# Side-chain changes in a nanobody against a DUF4476 protein

The target was a DUF4476 domain-containing protein from *Mucilaginibacter*.

Target sequence: MKKVLYTALLLALSFGAKLSAEQVRHRFEVPVHQKIQHPKQAMPDEQAHAILAAMQQKGSDGDKVLVLTAGVKDKGITTKQLTPLLKQFAADPGKLVSAKFAYPYTVDYKQYDKLKDLFADEDSKRELESYVSKHDR

Starting nanobody, numbered sequentially: QLQLVETGGGLVKPGGSLRLSCVVSGFGVLFAGMAWVRQAPGKELEWVSSILSVFGLIYYEDSVKGRFTISTDNAKNTLYLQMSSLKPEDTAVYYCARLFIFDPEILYWGQGTQVTVSS

The two are predicted to dock like this:
């Protein structure tokens, strides 16, 4: 299973038409019915600190997204470990993509809504809250 | 506020090429899931291609693989679809769309641009 970029998408046209979940699944190679399986163990703090140090060497939010996501993929992480990583972003868009990416790898995922306080824009906070609400089971 | 404006459609002969553009305002394409979708006369809406630029991830519908290329220019905040080896069955209105990544969220899309492939 591709854990990094599986997307179950429903397209909404400006006139209210939608593609079915089955049509979307075939286009994105993601089974639309799969649940997120959160890890039970987090990475050692030393590993989280190494990701932070690597992110700090990057000059753009785009590059920081790549460092963060490569470091978190297929590892467990806590919201406490993730917070300093998300704080490295200069703006909400990269922070939001990273927060959404990290959610399936987060041990204490039920605390994820607290991360909204790291965002400057209300639209970013709402998008994160909506994402968590739809996946919080 | 949010706008997705498609241009570049037109009438071309089979085997011809077109480049569609979608100028985006209100959000940045680098961190967004973006797509091209199309609707042919009398047919349902069909997904064509999608891109998530920050990860370099690109997907194509099987019938367009090898003929169409999706890309972005992040400095111009613009999404492209380079279409080559066009066939009559590619005739449709093409729409630029924003996808919510990692989740089926509400999407925005433009007014579309007509592509007609005909002798």
């Amino acid at each position: 299973m591709k854990k990094v970029l599986y997307t179950a998408l429903l397209l909404a046209l400006s006139f209210g038409a939608k593609l079915s979940a089955e049509q979307v699944r075939h286009r994105f190679e993601v089974p639309v019915h799969q649940k997120i399986q959160h890890p039970k163990q987090a990475m050692p703090d030393e590993q989280a600190h190494a990701i932070l140090a690597a992110m700090q060497q990057k000059g753009s939010d785009g590059d920081k997204v790549l460092v963060l996501t490569a470091g978190v993929k297929d590892k467990g992480i806590t919201t406490k470990q993730l917070t300093p990583l998300l704080k490295q972003f200069a703006a909400d868009p990269g922070k939001l993509v990273s927060a959404k990416f990290a959610y399936p790898y987060t041990v204490d995922y039920k605390q994820y809504d607290k991360l909204k306080d790291l965002f400057a824009d209300e639209d970013s906070k709402r998008e994160l809250e909506s994402y968590v609400s739809k996946h919080d089971r | 506020q949010l706008q997705l404006v498609e241009t570049g459609g037109g009438l071309v002969k089979p085997g011809g090429s077109l480049r569609l553009s979608c100028v985006v305002s209100g959000f940045g394409v680098l961190f967004a899931g973006m797509a091209w979708v199309r609707q042919a006369p009398g047919k349902e809406l069909e997904w064509v291609s999608s891109i998530l630029s920050v990860f370099g991830l690109i997907y194509y519908e099987d019938s367009v693989k090898g003929r169409f290329t999706i890309s972005t220019d992040n400095a111009k905040n613009t999404l492209y679809l380079q279409m080559s080896s066009l066939k009559p069955e590619d005739t449709a209105v093409y729409y630029c769309a924003r996808l919510f990544i990692f989740d089926p969220e509400i999407l925005y899309w433009g007014q579309g641009t007509q592509v007609t492939v005909s002798s």

All structures and binding outcomes described here were computed, and none was measured.

## F55->N and D103->G

In the starting nanobody, the first working design, F55 in CDR2 lay against target V65, L66, T69 and V97, while D103 in CDR3 grazed target Y131, K134 and H135. The double mutant ranked far lower and was dropped. It could not be placed reliably, perhaps because polar asparagine suited that largely hydrophobic patch poorly or because glycine loosened CDR3.

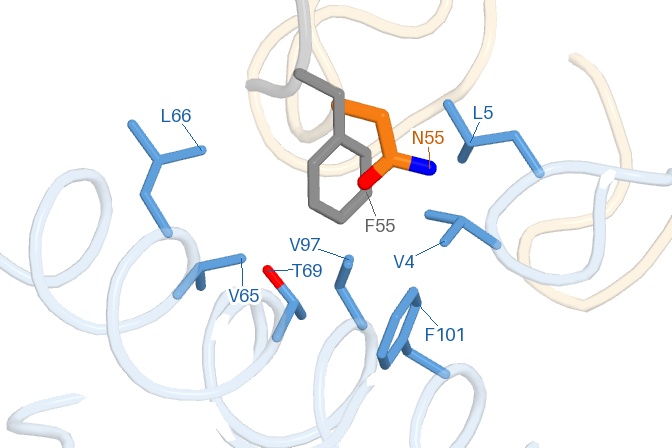
F55->N overlaid on the earlier pose near target V65, L66, T69 and V97, with the old side chain gray, the new one orange and target residues blue. Each close-up shows one of several predicted models, with close polar atoms joined by dashes; some don't hold up in repeat predictions, and the text doesn't count them.

## F100->Y and F102->N

Within CDR3, F100 rested on target E127, and F102 on target K100, F101 and Y131. This mutant was predicted to bind much more weakly and was set aside. Its contacts were uncertain. Removing a ring from beside two target aromatics was a plausible cause, although the added hydroxyl at position 100 may also have mattered.

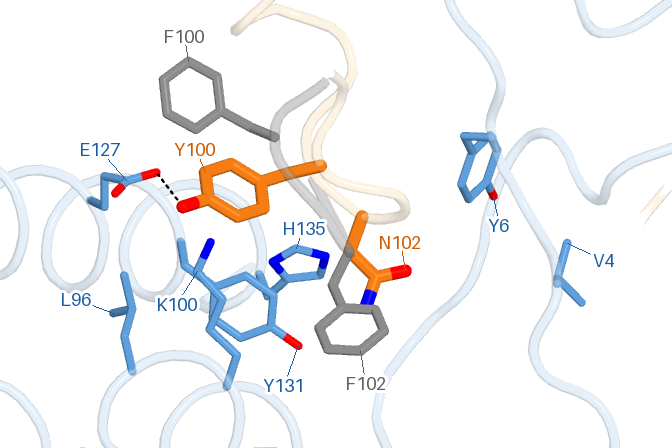
F100->Y and F102->N, with target residues including K100, E127 and Y131.

## I101->R

I101 in CDR3 made only glancing contact with target V97, K100 and Y131. Arginine was predicted to be harmful, so isoleucine stayed. In a shifted pose, R101 formed a salt bridge with target D123, and binder F102 moved onto that aspartate, leaving target K100, F101 and Y131. The new charge pair apparently did not repay the lost aromatic packing.

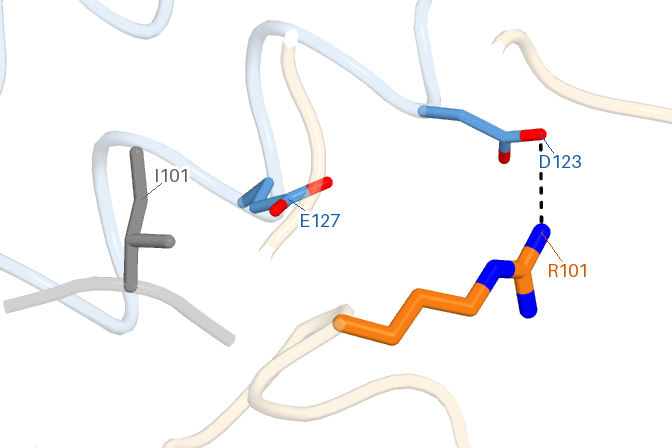
I101->R near target D123 and E127, with the old binder overlaid on the new pose.

## R98->G

R98 in CDR3 formed a salt bridge with target E127. The glycine mutant was a far poorer predicted binder and was discarded. No dependable pose emerged. Since this change stood alone, it suggested that the arginine mattered, through its charge pairing, its support of the loop, or both.

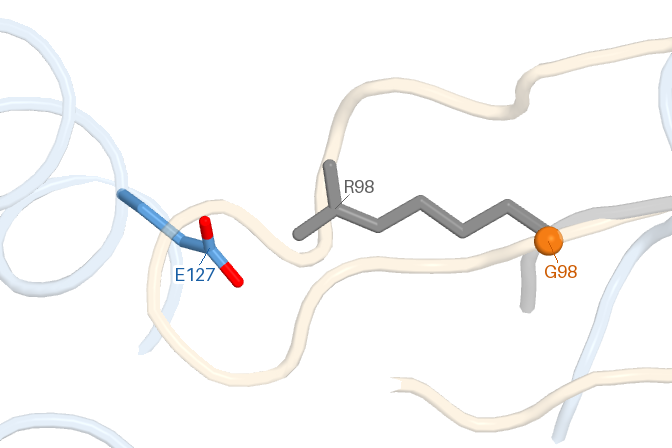
R98->G overlaid on the earlier pose beside target E127.

## L57->K and F102->K

Lysines replaced L57 in CDR2, which had no consistent partner, and F102, which met target K100, F101 and Y131. The pair ranked far lower and was not kept. The binding geometry was unresolved, but a lysine at position 102 would have exchanged a ring for a positive charge near target K100, possibly causing repulsion.

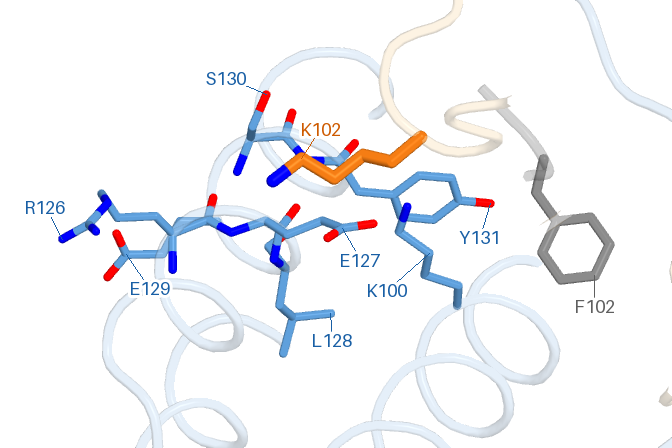
F102->K overlaid on the earlier pose near target K100, E127 and Y131.

## F100->P and P104->D

Binder F100 contacted target E127, while P104, also in CDR3, brushed target K134. Changing both was predicted to be very harmful, and the working design stood. The complex could not be modelled with confidence. Proline restricts the backbone, so adding one and removing another may have reshaped the loop.

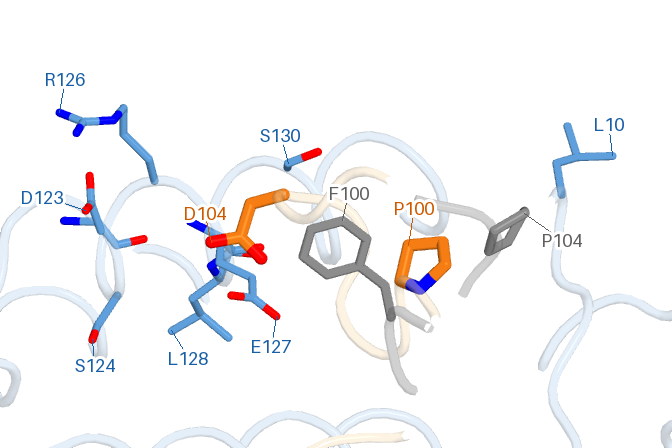
F100->P and P104->D overlaid on the earlier pose, with target residues including D123, R126 and E127.

## F102->W and E105->L

Binder F102 sat against target K100, F101 and Y131, and E105 in CDR3 paired with the charge of target K134. The mutant was predicted to bind far more weakly and was dropped. Its pose was uncertain. Tryptophan may have been too bulky, but losing the salt bridge offered an equally reasonable explanation.

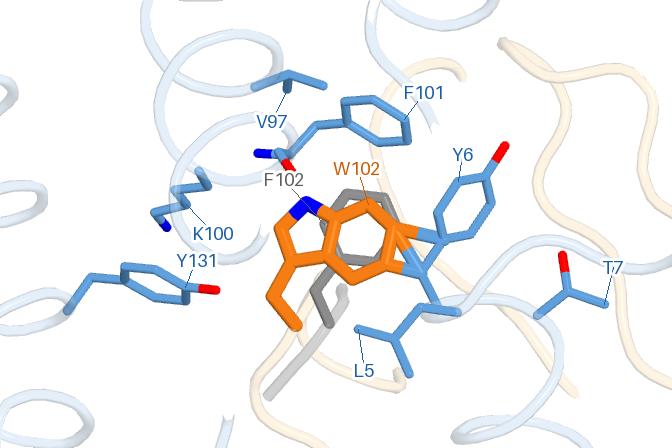
F102->W among target V97, K100, F101 and Y131.

## F102->Y and P104->L

This mutant added a hydroxyl to binder F102, beside target K100, F101 and Y131, and put leucine in place of P104, which skimmed target K134. It ranked far below the working design and was set aside. No trustworthy contacts were available. Burial of the hydroxyl or loss of proline's rigidity could have been responsible.

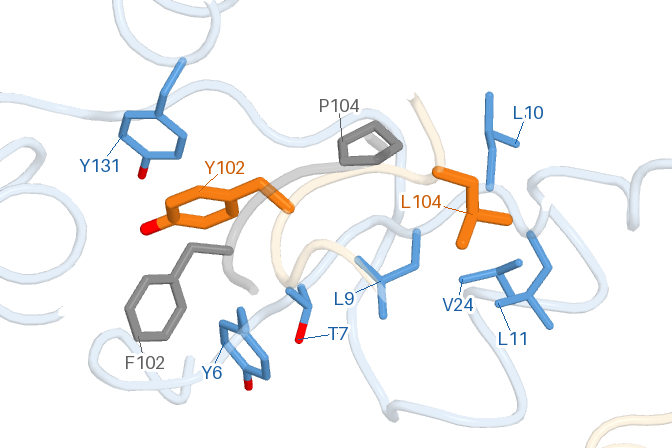
F102->Y and P104->L overlaid on the earlier pose, with target residues including L10, V24 and Y131.

## Y59->V and R98->N

Y59 in CDR2 leaned on target F28, and binder R98 bridged to target E127. The mutant was a poorer predicted binder and was not retained. Neither new residue held a lasting contact, although the pose moved and binder F102 reached target V97. That gain probably fell short of replacing the two lost interactions.

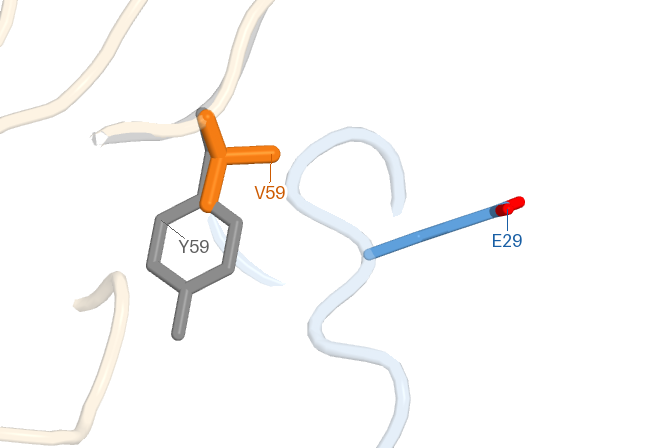
Y59->V near target E29, with the old binder overlaid on the new pose.

## F31->H and I101->Q

F31 in CDR1 covered target D61, G62, V65, P93, G94 and V97, whereas binder I101 lightly touched target V97, K100 and Y131. Together the changes were predicted to be very harmful, and both were discarded. No reliable arrangement was found. The target glycines likely left room for a nonpolar ring, and the more polar replacements may have suited either site poorly.

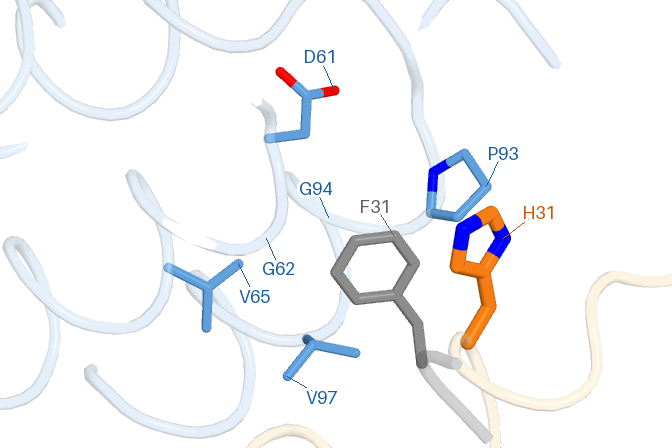
F31->H overlaid on the earlier pose against target D61, G62, V65, P93, G94 and V97.

## D103->E

Binder D103 only just reached target Y131, K134 and H135. The glutamate mutant was predicted to bind more tightly and became the working design. E103 formed salt bridges with target K100 and K134 and lay against Y131. As the pose adjusted, binder I101 gained packing with target K100 and a backbone hydrogen bond to target E127, while binder F102 lost target Y131. The extra methylene probably let the same negative charge reach both lysines.

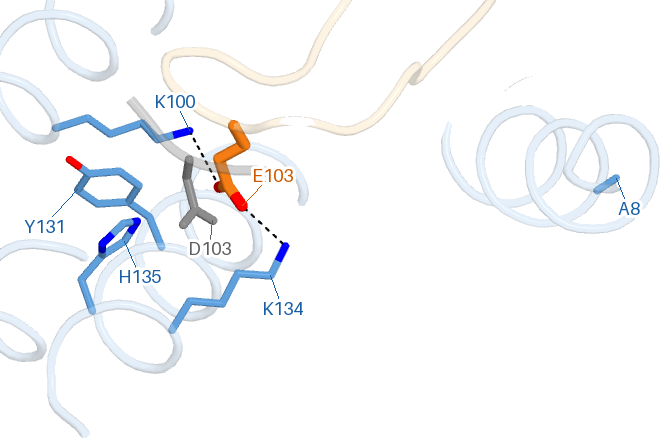
D103->E with target K100, Y131, K134 and H135.

## Y59->H and I106->L

Binder Y59 now touched target F28 and E29, and I106 in CDR3 grazed target L10 and L19. The mutant ranked lower and was dropped. Neither replacement engaged the target consistently. In the altered pose, framework L45 met target L19, but binder I101 lost its backbone hydrogen bond to target E127. Losing that bond and the tyrosine's packing may have explained the decline.

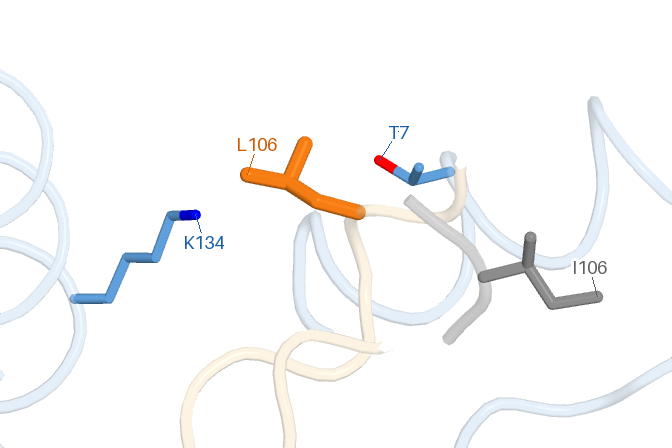
I106->L with target T7 and K134, the old binder overlaid on the new pose.

## F55->V and L99->I

Binder F55 rested on target V65, T69 and V97, and L99 in CDR3 on target F28. This mutant was a much poorer predicted binder and was not carried forward. Its placement was unreliable. Valine may have been too short to reach its patch, or the beta-branched isoleucine may have disturbed CDR3.

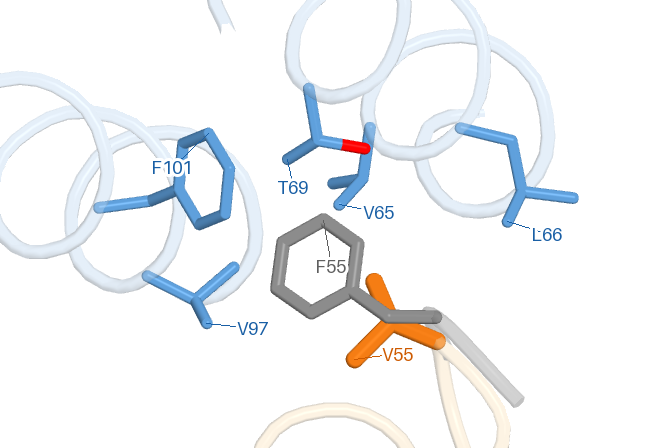
F55->V facing target V65, L66, T69, V97 and F101.

## F55->L and Y108->V

Leucine replaced binder F55 against target V65, T69 and V97, and valine replaced Y108 in CDR3, which brushed target L9. The mutant was predicted to bind far more tightly, and both changes joined E103 in the working design. L55 kept target V65 and T69, V108 had no regular partner, and a shift brought binder V54 onto target G62. Leucine, nonpolar unlike asparagine and longer than valine, may have allowed a closer fit than the ring, although neither change was tested alone.

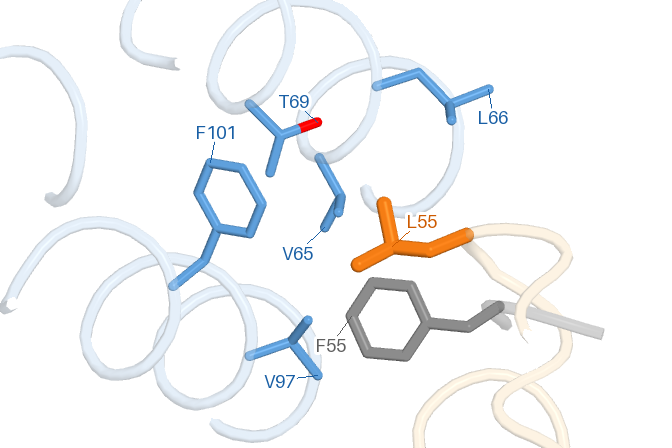
F55->L facing target V65, L66, T69, V97 and F101.

## G33->S and V108->Y

Serine replaced G33 in CDR1, and binder V108 reverted to tyrosine; neither old residue had a persistent target contact. The mutant ranked higher and became the working design. The pose moved, but neither new side chain engaged the target steadily, so the contacts did not explain the gain.

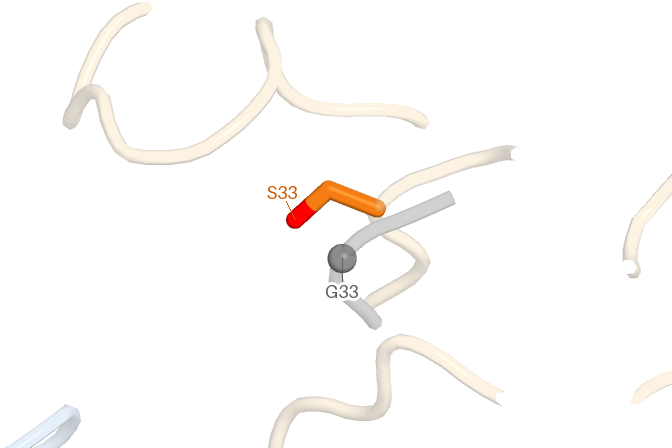
G33->S, with no target residue near enough to be drawn.

## The design with G33->S, F55->L and D103->E

The best design overall carried these three changes, ranked far above the start and had a confidently predicted interface.

Final sequence: QLQLVETGGGLVKPGGSLRLSCVVSGFGVLFASMAWVRQAPGKELEWVSSILSVLGLIYYEDSVKGRFTISTDNAKNTLYLQMSSLKPEDTAVYYCARLFIFEPEILYWGQGTQVTVSS

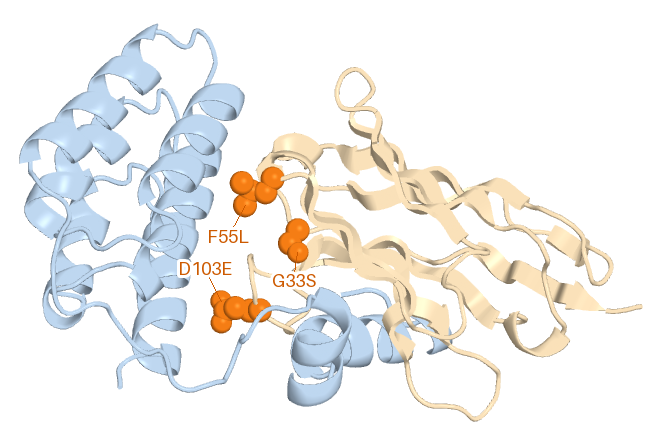
The final complex, with the target pale blue, the binder pale orange and side chains differing from the start as orange spheres.

## What the predictions favored

The predictions favored nonpolar side chains on the helical surface around target V65 and V97: phenylalanine at binder position 31, valine at 54 and leucine at 55. In CDR3, F100 lay on target E127, I101 on target L96, V97 and K100, F102 on target K100 and F101, and P104 on target L19 and V24. Binder I101 also made backbone hydrogen bonds to target K100 and E127.

Acidic side chains complemented this packing. Binder E103, the only gain traced to a single change, reached target K100 and K134, and binder E105 also paired with K134. Framework E61 paired with target R27, against which binder W47 and Y59 rested.

The clearest changes to avoid were arginine at binder position 101 and glycine at 98, even though the R98 salt bridge was absent from the final interface. Replacing binder F31, Y59, F100, F102, P104 or E105, or placing asparagine or valine at 55, was also disfavored, though only in double mutants that left each change's share uncertain.